Q: The target is molybdopterin-guanine dinucleotide biosynthesis protein A, from Nitrosomonadales: MRATTNTEQNQAAGIIPWRVLKVNALPVFQLSVQFIDGTEGIVDMAAFLRRDCGIFESLRDAGMFSTAHIENGAVTWENGLDLAPDRMYDELQNAEVYVVR

The starting binder is a nanobody, numbered sequentially: QVQLQESGGGLVQAGGSLRLSCAASGSIENYLTMGWYRQAPGKEREFVAGINTLGDTQYADSVKGRFTISRDNAKNTVYLQMNSLKPEDTAVYYCAVVEPLGRRRRRRSQLVEQYWGQGTQVTVSS

Backbone model:
């Protein structure tokens, strides 16, 4: 139950809920993610990577994309790129799949 | 619940071509992606190519430019056209489907179900 601009009950207790616990790379530029509060979902990066995506273009390489892992509660790749987990968490509150645009 | 039927493997000389097919049947409303993996003797299974329902594709670097994945949505069938084959392409090729699990079907943080075919042998002689 959410009643404020806080992302959930965790902020009321000083807990940061958008810390990612696990990630797995899935085919066609998708990620399965699990947050420390048990929130889970799919992050679909295919559309984002198809267009001009700047420094993220290196992730079009399937080998590099498959290096996704967790550092400091965020999805990170071997080349040092990462994704902000708070946006991902917020989107997955309202959908089982977050399509990155 | 999803059944995968593969075909098209065989023996071919280097530089030749093969086309693999994989037909999916069963409860298939929620397919997320279809694709191919391969496993050579003594090696781990590796991703080859995948395609989603919107037609976006992904290829392993080792096959990019030589292999083309496509799908027929009406038949729930995925194809792998393999051109310019090399001996290092020799492997058992497995069709795979990834289905997202809705919250009502989810168990123990399992977000997807992955289904595998039985595999088809591709052998490329030099």
């Amino acid at each position: 139950m959410r009643a404020t601009t806080n992302t959930e009950q965790n902020q009321a207790a000083g807990i940061i809920p958008w810390r990612v616990l696990k990630v797995n790379a899935l085919p066609v530029f998708q990620l399965s993610v699990q947050f420390i509060d048990g929130t889970e979902g799919i992050v679909d990066m295919a559309a984002f990577l198809r267009r001009d995506c700047g420094i993220f273009e290196s992730l079009r390489d399937a080998g590099m994309f498959s290096t996704a892992h967790i550092e400091n509660g965020a999805v990170t790749w071997e080349n040092g790129l990462d994704l902000a987990p708070d946006r991902m968490y917020d989107e997955l509150q309202n959908a089982e799949v977050y399509v990155v645009r | 619940q999803v059944q995968l039927q593969e075909s098209g493997g065989g023996l071919v000389q280097a530089g030749g071509s093969l086309r693999l097919s994989c037909a999916a049947s069963g409860s298939i409303e929620n397919y997320l992606t279809m694709g191919w993996y391969r496993q050579a003797p003594g090696k781990e299974r590796e991703f080859v190519a995948g395609i989603n329902t919107l037609g976006d594709t992904q290829y392993a670097d080792s096959v990019k430019g030589r292999f083309t994945i496509s799908r027929d949505n009406a038949k729930n069938t995925v194809y792998l056209q393999m051109n310019s084959l090399k001996p290092e392409d020799t492997a058992v090729y497995y069709c795979a489907v990834v289905e997202p699990l809705g919250r009502r079907r989810r168990r123990r943080s399992q977000l997807v179900e992955q289904y595998w075919g039985q595999g088809t042998q591709v052998t490329v002689s030099s």

A: All structures and binding outcomes here are computed predictions, not measurements.

Q: In the first round, is the binder's L111Q variant predicted to bind more strongly?

A: No, it's a weaker predicted binder. L111, in CDR3, rests against the target's S32, E40 and G41. Glutamine leaves the binder without a reliable placement, suggesting that this patch prefers a hydrophobic side chain.

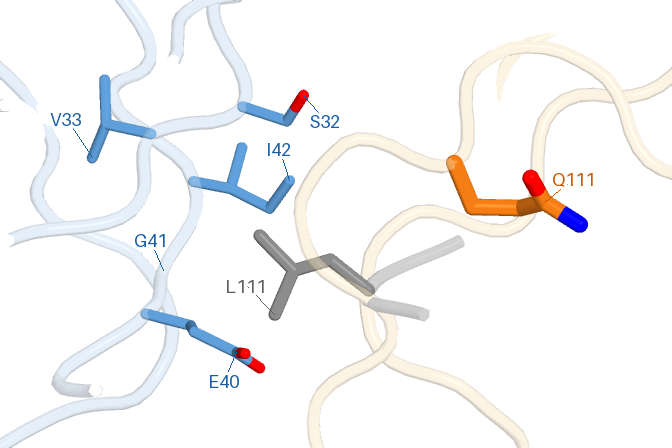
L111Q is overlaid on the earlier pose, with the old side chain gray, the new one orange, and target residues including S32, E40 and G41 blue. Only one of the repeated predictions is pictured each time, with dashes for its possible hydrogen bonds; the text goes by what most predictions agree on, which may be fewer bonds.

Q: Is Q58E a neutral swap as far as binding goes?

A: No, it's predicted to be detrimental. Q58, in CDR2, hydrogen-bonds to the target's V28 backbone and contacts V28, F29 and A62. The variant's pose is uncertain, but glutamate lacks glutamine's hydrogen-bond donor and may put a charge against nonpolar surface.

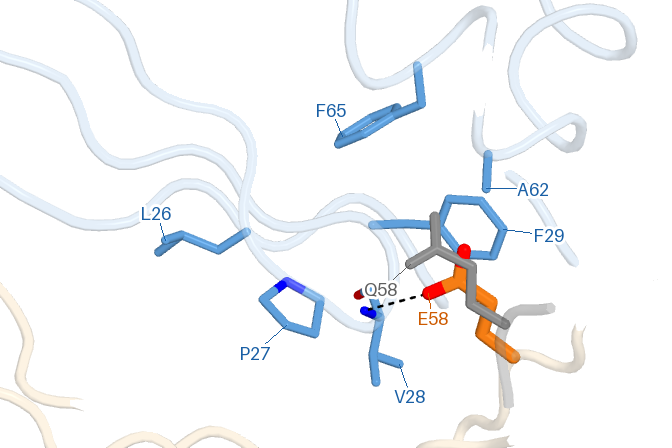
Q58E is shown with target V28, F29 and A62.

Q: Is the binder worse after G102R than the running best?

A: No, it's expected to bind about the same. G102, in CDR3, grazes target E96, and arginine finds no lasting partner. Binder L32 gains contact with target I42, but the starting design remains the running best.

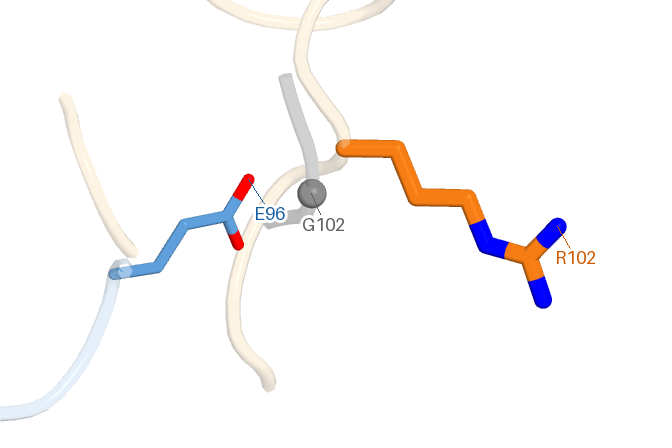
G102R is shown with target E96.

Q: Is the R103Y variant a stronger binder?

A: No, it's predicted to be weaker. R103, in CDR3, makes a salt bridge and a backbone hydrogen bond with target E96. No dependable pose emerges with tyrosine, possibly because the charge pairing is gone.

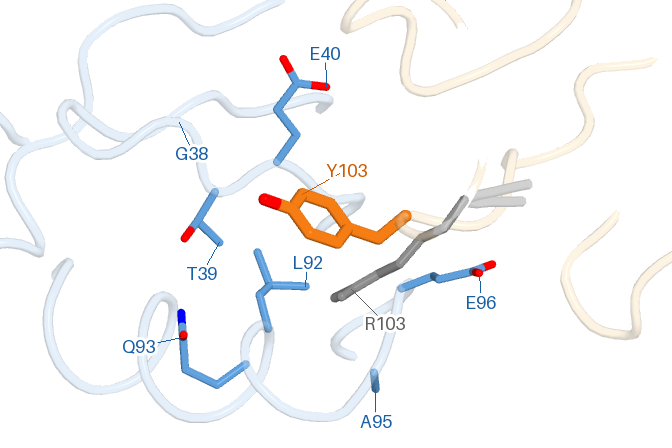
R103Y is shown with target E40, A95 and E96.

Q: Is L111D a neutral change?

A: No, it's computed to be detrimental. The pose is unresolved, but aspartate would replace leucine's packing with a negative charge beside target E40, where repulsion is plausible.

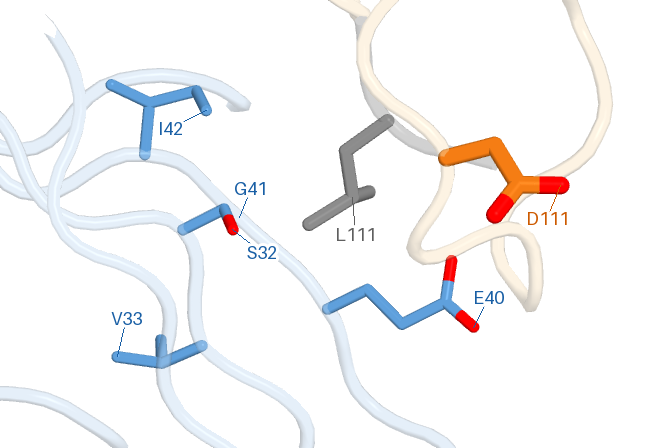
L111D is overlaid on the earlier pose, with target S32, E40 and G41.

Q: Does the binder fare worse with D56V+R106Y?

A: Yes, its predicted binding is worse. D56, in CDR2, touches target A46 and forms a salt bridge with R50, while R106, in CDR3, pairs with target E40. Both binder charges disappear and the placement becomes uncertain, so either swap could be responsible.

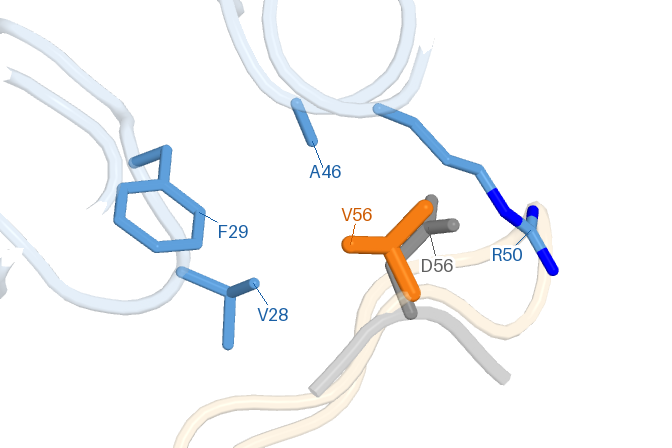
D56V is shown with target A46 and R50.

Q: Does Q58I+L101A make a stronger binder?

A: No, it's modelled as weaker, with no trustworthy pose. Isoleucine cannot supply Q58's hydrogen bond to target V28, while L101, in CDR3, only brushes target E96 to begin with. The hydrogen bond is a likely factor, though the swaps aren't separated.

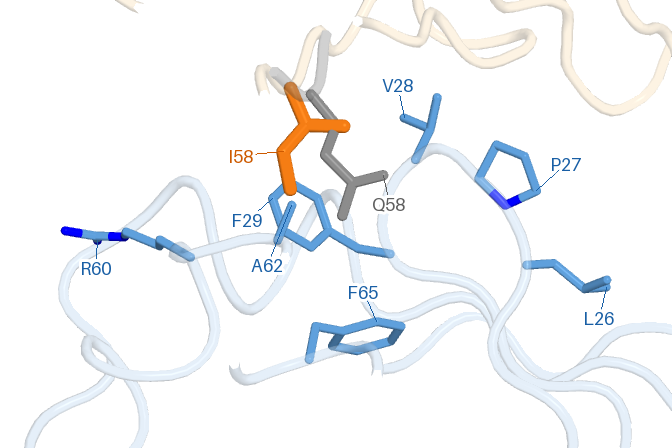
Q58I is overlaid on the earlier pose, with target V28, F29 and A62.

Q: Is N52S neutral for binding?

A: No, it's predicted to be beneficial, and becomes the running best. This CDR2 position contacts target V28 before and after, and the smaller serine may fit more comfortably. Binder L32 also meets target I42, though that contact brings no clear gain with G102R.

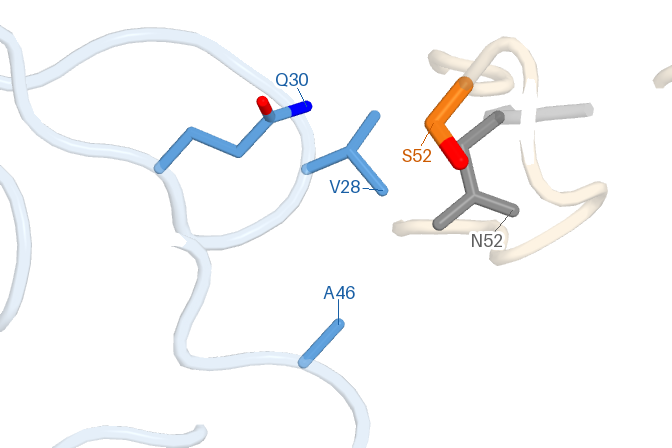
N52S is shown with target V28, Q30 and A46.

Q: Is the binder worse after Y31I+T57I than the running best?

A: No, it's expected to bind better, and both swaps carry forward. Position 31, in CDR1, has no persistent contact either way, and position 57, in CDR2, still only skims target V28 and F29. Framework F47 picks up contact with target A62, but the contacts don't reveal which swap helps.

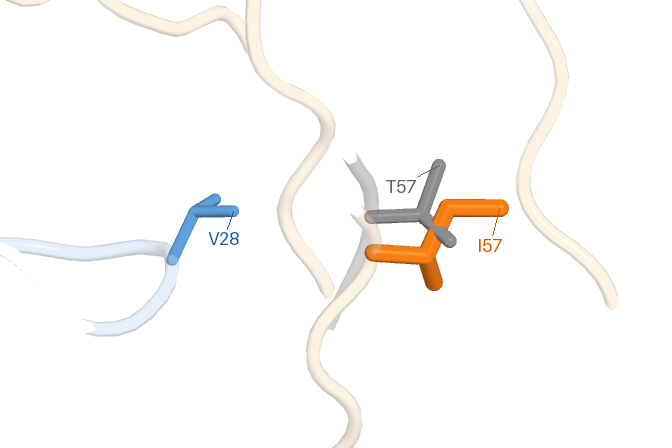
T57I is shown with target V28.

Q: Is the S52Y variant stronger?

A: No, it's predicted to be far weaker. Serine sits against target V28, whereas tyrosine yields no reliable pose. Since serine also beats asparagine, space here seems limited.

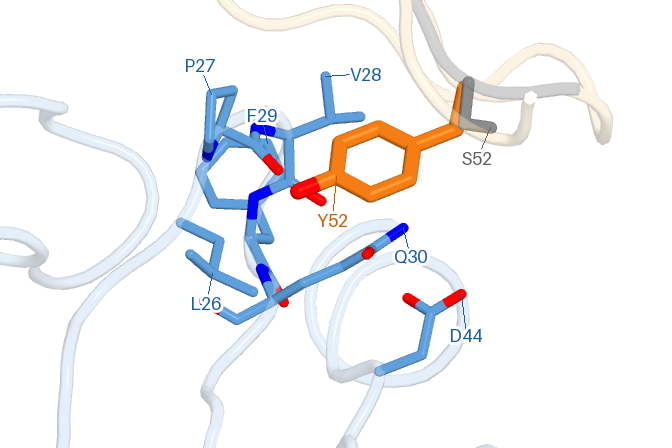
S52Y is overlaid on the earlier pose, with target V28, F29 and Q30.

Q: Is G50E a neutral swap?

A: No, it's computed to be highly detrimental. G50, in CDR2, lightly touches target V28, and the variant cannot be placed with confidence. A long, charged side chain probably crowds that nonpolar residue.

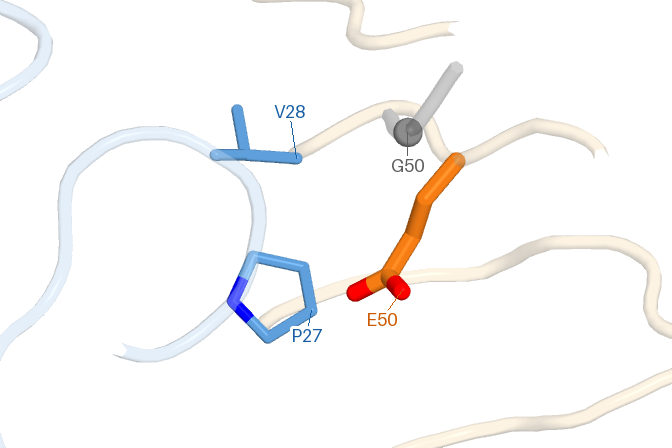
G50E is shown with target P27 and V28.

Q: Does D56P leave the binder worse off?

A: Yes, predicted binding is far worse. Proline still touches target A46 and R50 but loses the salt bridge, and may also strain CDR2. Binder F47 and L111 lose contact with target A62 and G41, respectively.

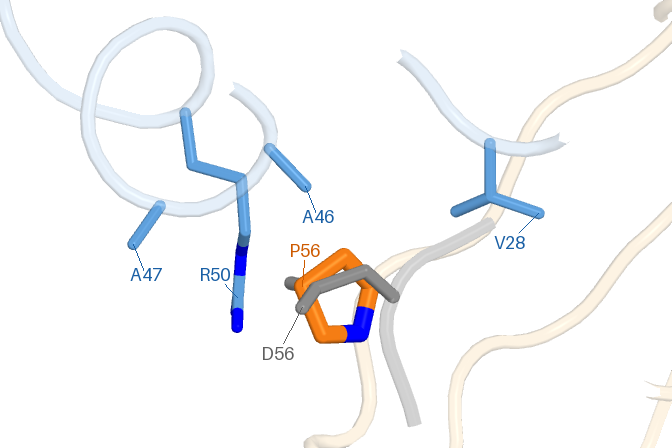
D56P is shown with target A46 and R50.

Q: Is I57D+L111K a stronger binder?

A: No, it's modelled as far weaker, with an uncertain pose. Charges replace hydrophobic side chains at two sites: I57 near target V28 and F29, and L111 against target S32, E40 and G41. This round alone cannot divide the loss between them.

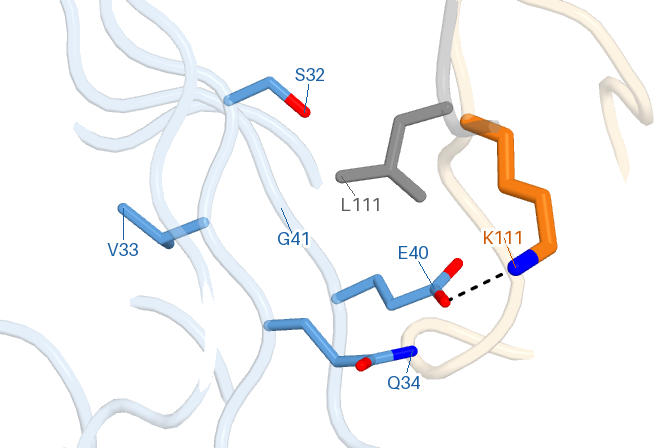
L111K is shown with target S32, E40 and G41.

Q: Is T33S neutral as far as binding goes?

A: No, it's predicted to be beneficial, and joins the running best. T33, in CDR1, presses on target V28, while serine only grazes P27 and V28. Binder L111 also trades target G41 for V33. Removing a methyl group may ease crowding around V28.

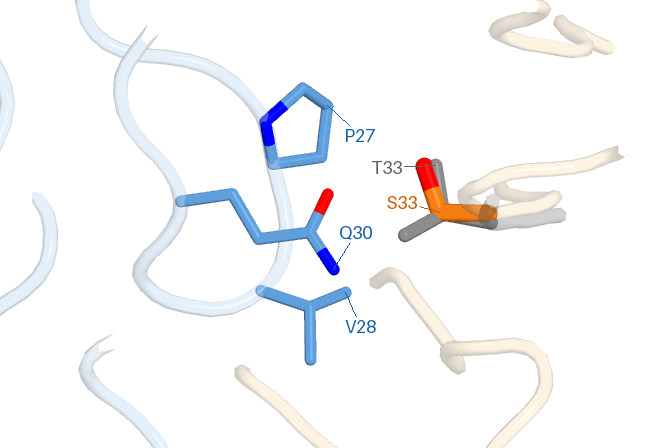
T33S is shown with target P27, V28 and Q30.

Q: Is the binder worse after L111K alone?

A: Yes, it's expected to bind far worse. Leucine lies against target S32, V33 and E40, but lysine holds no steady contact, despite E40's opposite charge. The pose shifts, binder R106 loses its salt bridge to E40, and binder S109 leaves target K22. As with glutamine and aspartate, lost hydrophobic packing is the likely cause.

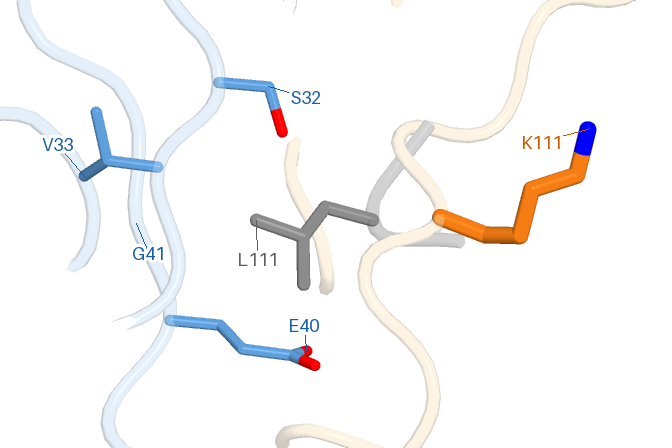
L111K is shown with target S32, V33 and E40.

Q: Is the P100L variant a stronger binder?

A: Yes, it's predicted to be stronger, and is kept. P100, in CDR3, has no stable partner, whereas leucine reaches target I42, plausibly burying more nonpolar surface. Binder R106 gains a salt bridge to target E96, S109 trades target K22 for a hydrogen bond to Q34, and L111 returns from target V33 to G41.

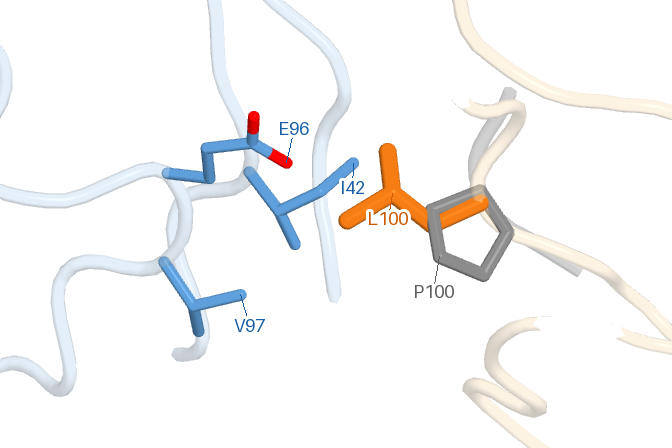
P100L is shown with target I42, E96 and V97.

Q: Is Q58L a neutral change?

A: No, it's computed to be detrimental. Leucine contacts target F29 and R50 but gives up V28 and its backbone hydrogen bond. Binder D61 no longer sits near the like-charged target D61, yet that doesn't compensate. Glutamate, isoleucine and leucine all lack glutamine's donor, which suggests the bond matters.

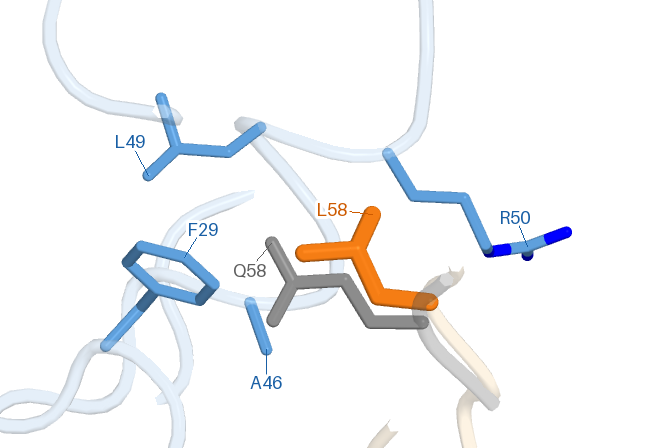
Q58L is shown with the old binder overlaid on the new pose, beside target F29 and R50.

Q: Is the binder worse after L32P than the running best?

A: Yes, predicted binding is far worse. L32, in CDR1, rests on target I42, which proline scarcely reaches. The pose shifts: binder S33 gains target V28 and a hydrogen bond to Q30, and binder Y37 meets target P27. Meanwhile, binder S52 leaves V28, and D56 moves away from target A46 and D44. Lost packing and a distorted loop may both contribute.

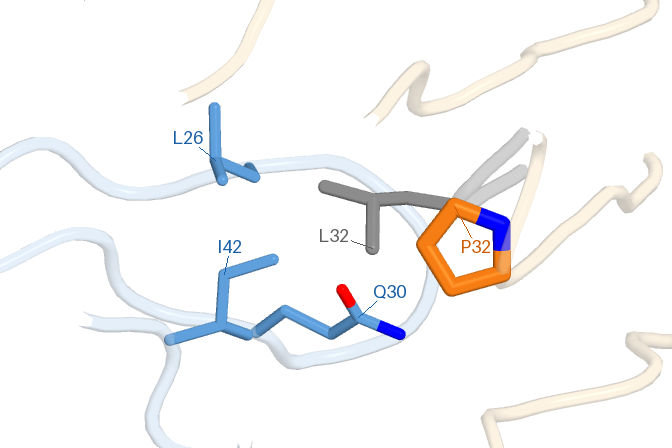
L32P is shown with target L26, Q30 and I42.

Q: Which design is best overall?

A: It carries Y31I+T33S+N52S+T57I+P100L and is predicted to bind far better than the start, with a confidently modelled interface: QVQLQESGGGLVQAGGSLRLSCAASGSIENILSMGWYRQAPGKEREFVAGISTLGDIQYADSVKGRFTISRDNAKNTVYLQMNSLKPEDTAVYYCAVVELLGRRRRRRSQLVEQYWGQGTQVTVSS

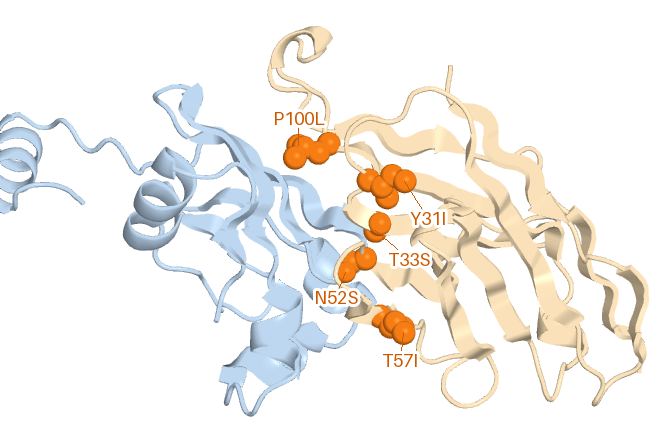
The final complex shows the target in pale blue and the binder in pale orange, with side chains that differ from the start as orange spheres.

Q: What does this target want from a binder?

A: The predictions favor hydrophobic packing around target I42, supplied by binder L32, L100 and L111, with L111 also covering target S32, E40 and G41. Binder V98 and V112 add nonpolar contacts with target P27 and L26. Near target V28, small residues are favored: serine at binder positions 33 and 52, and glycine at 50.

The favored polar partners are binder Q58 for the target's V28 backbone, D56 for target R50, R106 for target E40 and E96, and S109 for target Q34. Binder R103 also fares better than tyrosine, although it isn't among the final contacts. The predictions argue against polar or charged residues at 111, bulk at 50 or 52, losing the hydrogen-bond donor at 58, and proline at 32 or 56.